# An antibody Fv against an archaeal HD/PDEase domain-containing protein

The starting design is an antibody Fv that sits on a largely helical face of its target, an HD/PDEase domain-containing protein from Archaea, and touches it mainly through heavy-chain loops.

Target sequence: MPVTEKDIAKALPLLRRIEREHLRGLVMRVWLEAARRGGWDDLEGIPFTLLIKPAPYDLLEHTRRVAEMALAVGEKRNDVDRDLLLAGALLHDVGKLLEYRRVGGEVVLSPSGRLLRHPISGAALVLEMGGDERLAHIVATHSREGELLKSGRSPEATIVYHCDFIDFEIAKGAIQK

Starting design: VH: QVQLQESGPGLVKPSETLSLTCTVSGFSIILYDVHWVRQAPGKGLEWLGVIYFVDDTSYNTPFTSRLTISVDTSKNQFSLKLSSVTAADTAVYYCARENYNRFPHWGQGTLVTVSS VL: EIVLTQSPDFQSVTPKEKVTITCRASQSTNGPLHWYQQKPDQSPKLLIKHNTKLHSGIPSRFSGSGSGTDFTLTINSLEAEDAATYYCQQYSSDIFTFGQGTKLEIK

In silico complex, binder last:
């Protein structure tokens, strides 16, 4: 049973907070295509990272949390595109649907994931589906890959990067005991 | 191009069920929600309700016992049923597409008269 | 439930006049307030979104202001075609509500 628009919309309720219609539609299309290419028929229970075992919550919960944090931070700024920030946050980890694969009930690195980390594969998918470089930039630089960019991260990418890392570091600290 | 069009009988007898259809095009009915709003002659706008995700309804409080909103996704059609109607239910009925808690797109409206 | 009360209910106005319409919420709204214009025998038309922002295609003589419980719509130099009924609208706790309307007529 393929993942549907309804599945995505229910999993990512902040998608409806994107005001620009073409951008809201794009976020939906990217999630659907990533799910299709990754062979996912259910998005629940995909670990948000393979670096923490066991992961304290799944990819969808992590995505929702990062998007909520990013929106809250962005609301304190006057130099941030709110729709772009929210779209970038909702898409930041979408490449994990390509990076990971379910094999025998277990989630492991896919053949693509051995070659391309999710910031790269996610940004590529954003561009392929008709997104612009500003959106792809957020996805591409949301992890440590962005540290090598000489021009630096956009305001939106900066927010997403830090919100993502805050969520990851808190989760990592919880299991170190 | 976003389009919404209401249709249904213009006359309904008291105590019967008012039944209307809103046919839509130009947008995803999963990404955008269609609401029903009515306006009694000479009166203001009254929000009736909405259906989210084909199965999750929210109705204005006075209508919770009488109102049913449904959707046929294969036909891009929303339905409104209002049971046990009285003359107070005479109104122009609109469907409207929401974007972020406001209504930038409306149908033309259809007058329904409740009369013997 | 939030009740939106508009003032005035009716106003007779002269072209070129500055007109102010108010909308008062019974308690602070979680979301922003929106304004609609409805001309006779027409569907409502979104005018102001998010308290102050003009919807696409709306003339700059219209402006909105306010927050919390008190909101205003201003028409800075009234035109004859602005004779219409104006509604405020909010969303809170899964319920959408409209104000009762303010009718503007040309003298």
């Amino acid at each position: 049973m393929p993942v549907t628009e309804k599945d995505i919309a229910k999993a990512l309720p902040l998608l409806r907070r994107i005001e620009r219609e073409h951008l809201r539609g794009l976020v939906m299309r990217v999630w659907l295509e990533a799910a299709r290419r990754g062979g996912w028929d259910d998005l629940e229970g995909i670990p948000f990272t393979l670096l923490i075992k066991p992961a304290p919550y799944d990819l969808l919960e992590h995505t929702r949390r990062v998007a909520e944090m990013a929106l809250a931070v962005g609301e304190k700024r006057n130099d941030v595109d709110r729709d772009l920030l929210l779209a970038g946050a909702l898409l930041h980890d979408v490449g994990k649907l390509l990076e990971y694969r379910r094999v025998g009930g277990e989630v492991v690195l896919s053949p693509s994931g051995r070659l391309l980390r999710h910031p790269i594969s996610g940004a590529a998918l954003v561009l392929e589906m008709g997104g612009d470089e500003r959106l792809a930039h957020i996805v591409a630089t949301h992890s440590r890959e962005g540290e090598l960019l000489k021009s630096g991260r956009s305001p939106e990418a900066t927010i997403v990067y830090h919100c993502d890392f805050i969520d990851f570091e808190i989760a990592k600290g919880a299991i170190q005991k | 191009q976003v389009q919404l069009q209401e249709s249904g009988p213009g006359l309904v007898k008291p105590s019967e069920t008012l039944s209307l259809t809103c046919t839509v095009s130009g947008f995803s009915i999963i990404l955008y929600d269609v609401h029903w709003v009515r306006q009694a002659p000479g009166k203001g706008l009254e929000w009736l309700g909405v259906i989210y995700f084909v199965d999750d309804t929210s109705y204005n409080t006075p209508f919770t016992s009488r109102l049913t909103i449904s959707v046929d996704t294969s036909k891009n059609q929303f339905s409104l049923k209002l049971s046990s109607v009285t003359a107070a239910d005479t109104a122009v009925y609109y469907c409207a597409r929401e974007n972020y808690n406001r209504f930038p797109h409306w149908g033309q409206g259809t007058l329904v008269t409740v009369s013997s | 439930e939030i009740v939106l009360t508009q003032s005035p209910d009716f106003q007779s106005v002269t072209p070129k006049e500055k007109v102010t319409i108010t909308c008062r919420a019974s308690q602070s709204t979680n979301g922003p307030l929106h304004w609609y214009q409805q001309k006779p025998d027409q569907s409502p038309k979104l005018l102001i979104k998010h308290n102050t922002k003009l919807h696409s295609g709306i003339p700059s003589r219209f402006s909105g202001s306010g927050s919390g419980t008190d909101f205003t719509l201003t028409i800075n130099s009234l035109e004859a075609e602005d004779a219409a009924t104006y509604y405020c609208q909010q969303y809170s706790s899964d319920i959408f509500t409209f104000g009762q309307g303010t009718k503007l007529e040309i003298k």

All structures and outcomes here come from computational prediction, not from experiment. Residues are numbered sequentially along each chain, without an antibody numbering scheme.

The site is rich in charge. Heavy-chain D33 and D55 form salt bridges with target R16 and K6, respectively. Heavy-chain R97 pairs with target E21, while heavy-chain R102 and light-chain K49 share target E19. Around these pairs, heavy-chain I30, L31, Y32, F53, V54 and Y100 supply the packing. Each step edits the running best, initially this design.

## The charged contacts and their neighbours

Heavy-chain D55V, the first step, is predicted to diminish binding. Valine cannot keep this CDR-H2 aspartate's salt bridge to target K6, a plausible cause, although the variant cannot be placed reliably on the target. The edit is dropped.

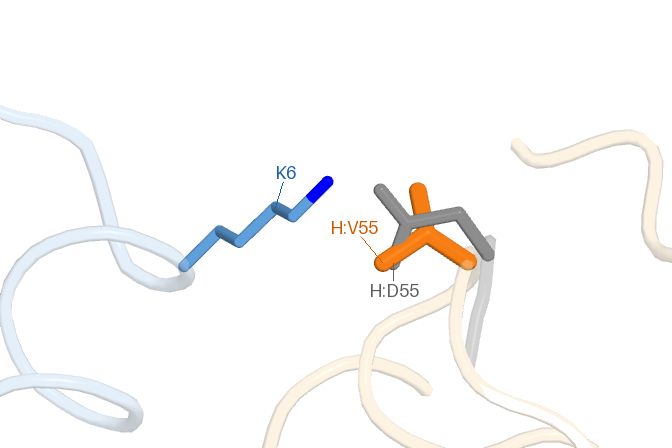
Heavy-chain D55V is overlaid on the earlier pose beside target K6, with the old side chain gray, the new one orange and the target residue blue. The close-ups each come from a single predicted structure, whose polar contacts are dashed; the text goes by what most predictions agree on, which may be fewer bonds.

With heavy-chain L31Y and D33E together in CDR-H1, predicted affinity is lower. In the running best, L31 rests against target R24 and M28, and D33 pairs with target R16. A bulkier ring or a longer acid may fit poorly, but the new pose is uncertain and neither edit is isolated.

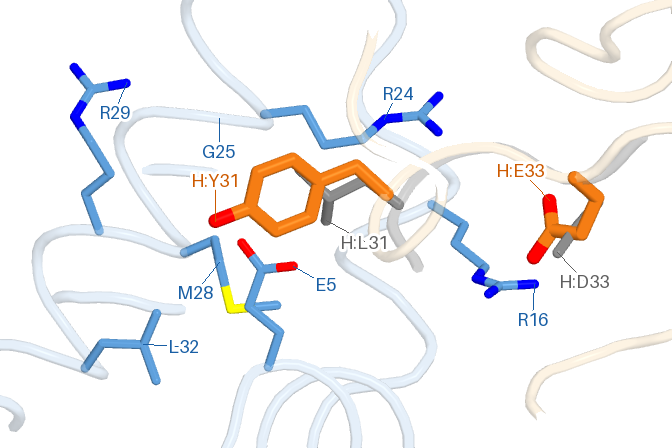
Heavy-chain L31Y and D33E are overlaid on the earlier pose near target R16, R24 and M28.

Pairing heavy-chain Y32N with Y100Q also lowers predicted affinity. Y32 lies against target E21 and R24, while Y100 in CDR-H3 lies against target R17 and R82 and hydrogen-bonds to the latter. Small amides probably cover these long side chains less well than rings do, though there is no dependable structure to confirm it.

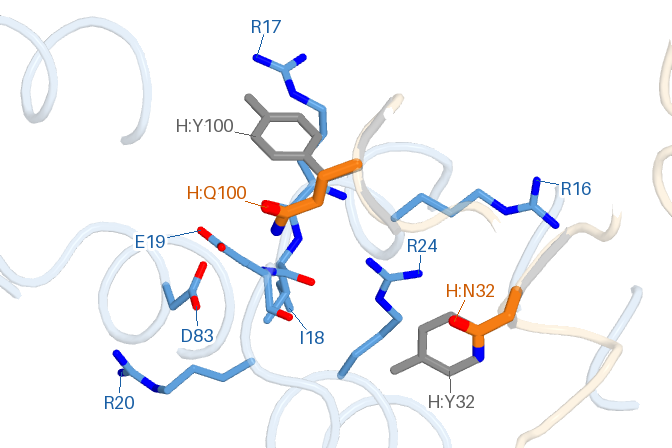
Heavy-chain Y32N and Y100Q are superimposed on the earlier pose near target R17, E19 and R24.

Heavy-chain R97H with H105Y is expected to weaken binding. R97 forms the salt bridge to target E21, which H105 only grazes. The variant's placement is unresolved, but histidine, shorter and mostly neutral, is a likely poor substitute for arginine. The starting design remains the running best.

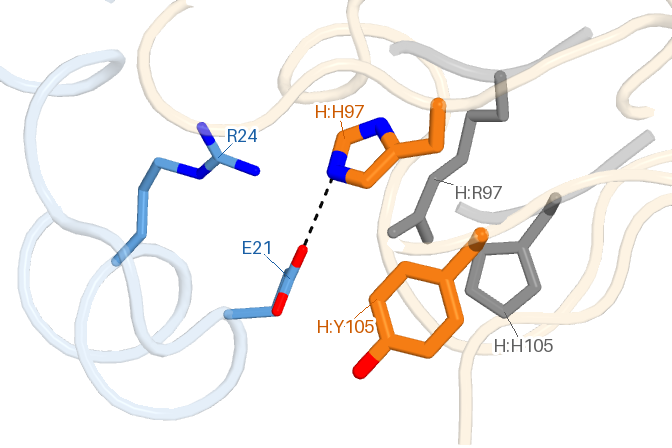
Heavy-chain R97H and H105Y are shown with target E21 and R24.

## CDR-H1 and the target helices

Heavy-chain I30Y is predicted to boost binding greatly. Isoleucine lies against target E5 and makes a backbone hydrogen bond to target R16. Tyrosine keeps both contacts and also reaches target K6, which suggests that its broad ring covers more of the aliphatic stems on this helix. This variant becomes the running best.

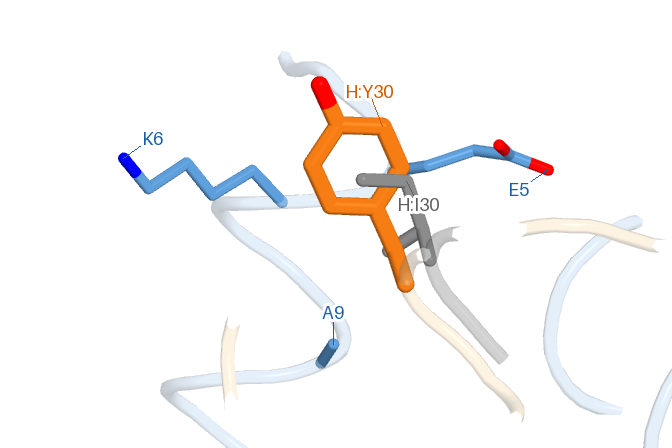
Heavy-chain I30Y is shown beside target E5, K6 and A9.

After heavy-chain D33K, predicted affinity is far lower. The edit replaces the acidic partner of target R16 with a positive charge. Repulsion in place of a salt bridge is the natural inference, although no reliable pose emerges.

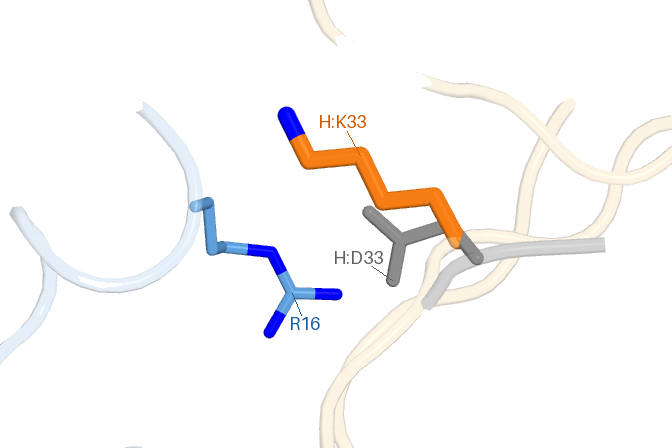
Heavy-chain D33K is overlaid on the earlier pose beside target R16.

Heavy-chain L31W with light-chain K49H is predicted to diminish binding sharply. In the running best, the leucine nestles among target L15, R24 and M28, and the framework lysine pairs with target E19. Tryptophan may be too large and histidine may forfeit the salt bridge, but the uncertain structure cannot separate these possibilities.

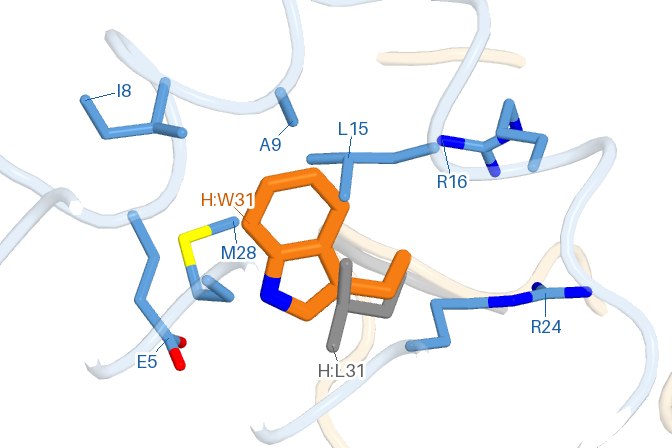
Heavy-chain L31W is superimposed on the earlier pose near target L15, R24 and M28.

Heavy-chain Y30Q gives a much lower predicted affinity. The Fv adopts a different pose, in which glutamine merely brushes target R16 and the tyrosine's packing against target E5 and K6 is gone. A flexible polar side chain apparently cannot do the ring's work.

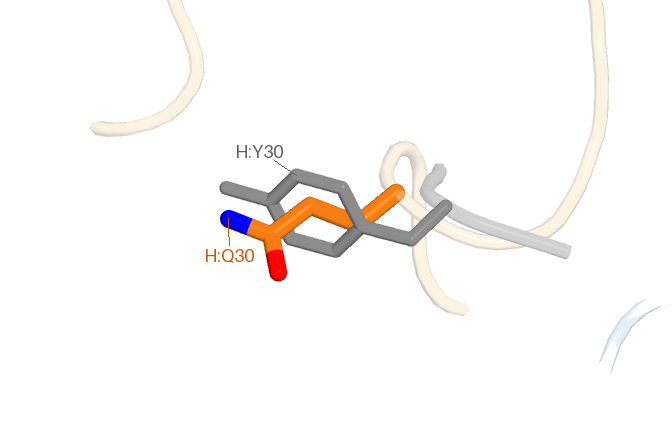
Heavy-chain Y30Q is shown with the earlier binder laid onto the new pose.

## CDR-H3 and the region around target E19

Combining heavy-chain D55L and Y100R sends predicted affinity far lower. D55 has no persistent target contact in the running best, whereas Y100 leans on target R17. Arginine would bring like charges together there, but the variant's pose is doubtful and either edit could contribute. The running best still carries only I30Y.

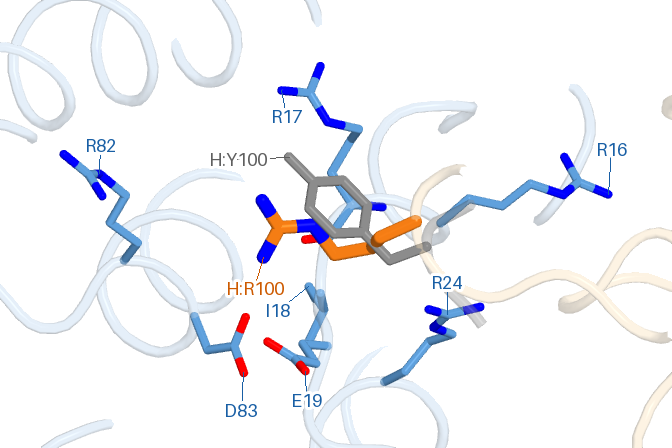
Heavy-chain Y100R is shown near target R17, E19 and R82.

With heavy-chain N101Y and R102Y, predicted affinity is higher. Position 101 goes from no lasting contact to a light touch on target R17. At position 102, tyrosine exchanges the salt bridge to target E19 for a hydrogen bond and keeps the packing. Light-chain H50 also gains a hydrogen bond and packing with that glutamate, which seems well served by such close polar partners. Both edits join the running best, and their separate shares are unknown.

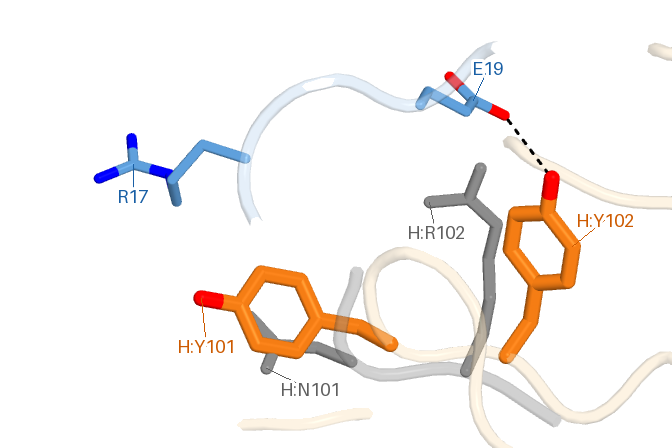
Heavy-chain N101Y and R102Y are shown with target R17 and E19.

## The surface around target R16 and R24

Heavy-chain L31R is predicted to diminish binding greatly. Arginine keeps the backbone hydrogen bond to target R24 and the contact with M28, and it adds contact with target G25 and a salt bridge to E5. However, it loses leucine's packing against target L15 and R24. The snug nonpolar fit appears to be worth more than the new ion pair.

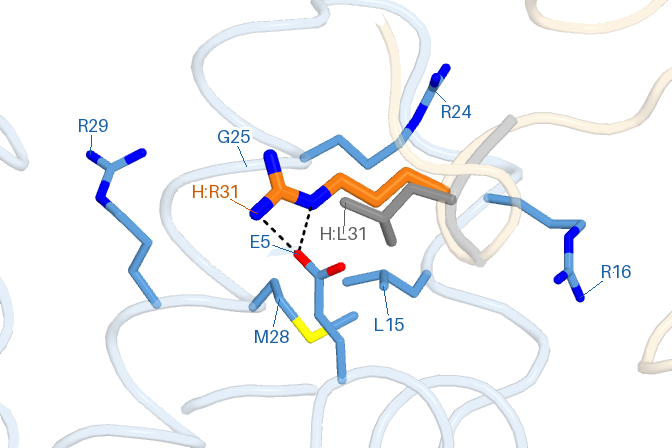
Heavy-chain L31R is shown among target E5, L15, R24, G25 and M28.

The step combining heavy-chain L31N, R97Y and Y100F leaves predicted affinity much lower. N31 retains the backbone hydrogen bond but none of leucine's packing. Y97 touches target E21 and hydrogen-bonds to E21 and R24, in place of the salt bridge. F100 stays against target R17 and E19 but, with no hydroxyl, loses its hydrogen bond to R82, along with the packing there. Heavy-chain F53 also shifts from target R16 toward E5 and K6, and heavy-chain V54 picks up target K10. No single edit can be blamed.

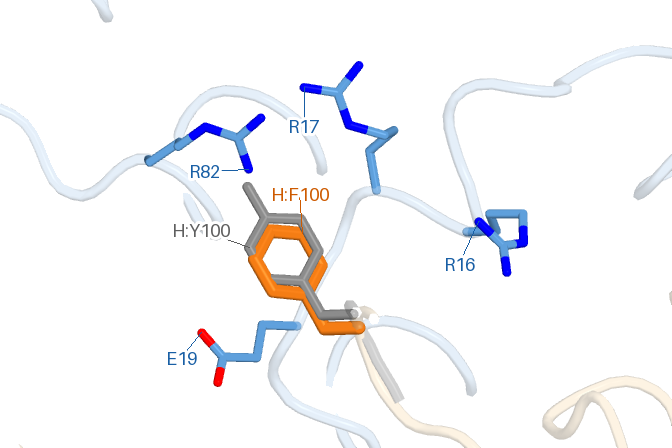
Heavy-chain Y100F is shown with target R16, R17, E19 and R82.

Heavy-chain Y30V with F53G lowers predicted affinity. Valine still meets target E5 and K6 and adds A9, but glycine gives up the phenylalanine's contacts with target A9, P13 and R16. Losing that CDR-H2 ring is a plausible cause, though losing the tyrosine may also matter.

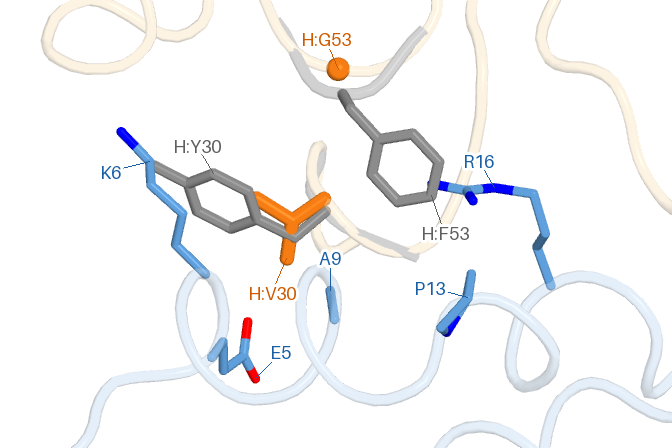
Heavy-chain Y30V and F53G are shown with target E5, K6, A9, P13 and R16.

For heavy-chain Y32Q with D33E, predicted affinity is far lower. Glutamine keeps contact with target E21 but loses R24. Glutamate, despite its unchanged charge, only skims target R16 where aspartate forms a salt bridge, and heavy-chain F53 loses that arginine too. Side-chain geometry seems to matter here as well as charge. None of these variants displaces the running best.

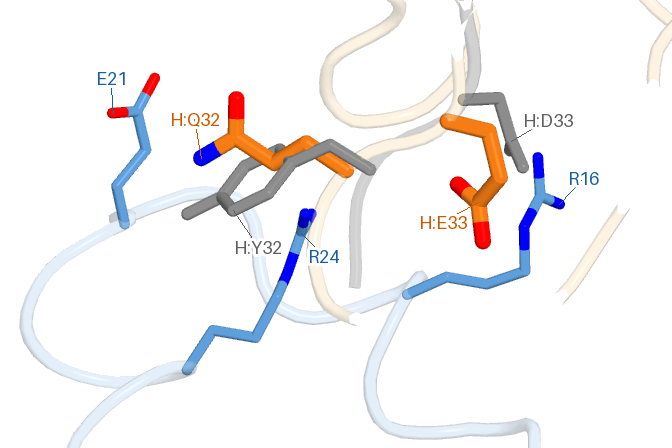
Heavy-chain Y32Q and D33E are shown with target R16, E21 and R24.

## The periphery in CDR-H2 and CDR-L3

Heavy-chain S58T, together with light-chain Y91S and S93N, is predicted to boost binding. None of these positions holds a stable contact with the target before or after, so the contacts do not explain the gain. All three edits are kept.

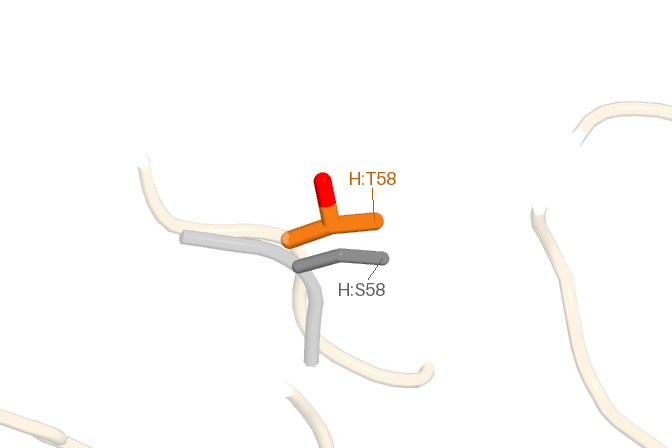
Heavy-chain S58T is shown with no target residue near enough to draw.

## The whole interface

This last variant is the best overall, with predicted affinity far higher than at the start and a confidently modelled interface. It carries heavy-chain I30Y, S58T, N101Y and R102Y, and light-chain Y91S and S93N.

Final design: VH: QVQLQESGPGLVKPSETLSLTCTVSGFSIYLYDVHWVRQAPGKGLEWLGVIYFVDDTTYNTPFTSRLTISVDTSKNQFSLKLSSVTAADTAVYYCARENYYYFPHWGQGTLVTVSS VL: EIVLTQSPDFQSVTPKEKVTITCRASQSTNGPLHWYQQKPDQSPKLLIKHNTKLHSGIPSRFSGSGSGTDFTLTINSLEAEDAATYYCQQSSNDIFTFGQGTKLEIK

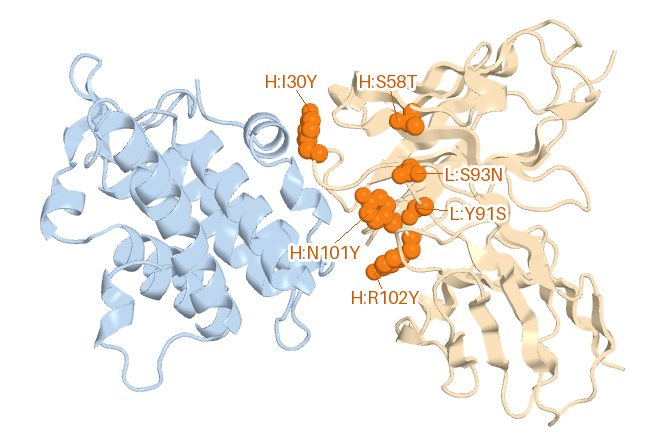
The final complex is shown with the target pale blue, the binder pale orange and the side chains that differ from the start as orange spheres.

The predictions favor a binder that lays rings along this target's long charged side chains. On the heavy chain, the clearest preferences are tyrosine at position 30, against target E5 and K6, and a compact nonpolar leucine at 31, against target R24 and M28. Combined edits suggest keeping heavy-chain Y32 over target E21 and R24, heavy-chain F53 over target A9, P13 and R16, and heavy-chain Y100 against target R17 and R82.

The favored salt bridges join heavy-chain D33 to target R16 and heavy-chain R97 to target E21, while target E19 is well matched by hydrogen bonds from heavy-chain Y102 and light-chain H50. On the heavy chain, the predictions argue against a positive charge at 31 or 33 and against glutamine at 30. Less directly, they also discourage lengthening the acid at 33, placing a large ring or small amide at 31, and stripping away the contacting aromatic rings.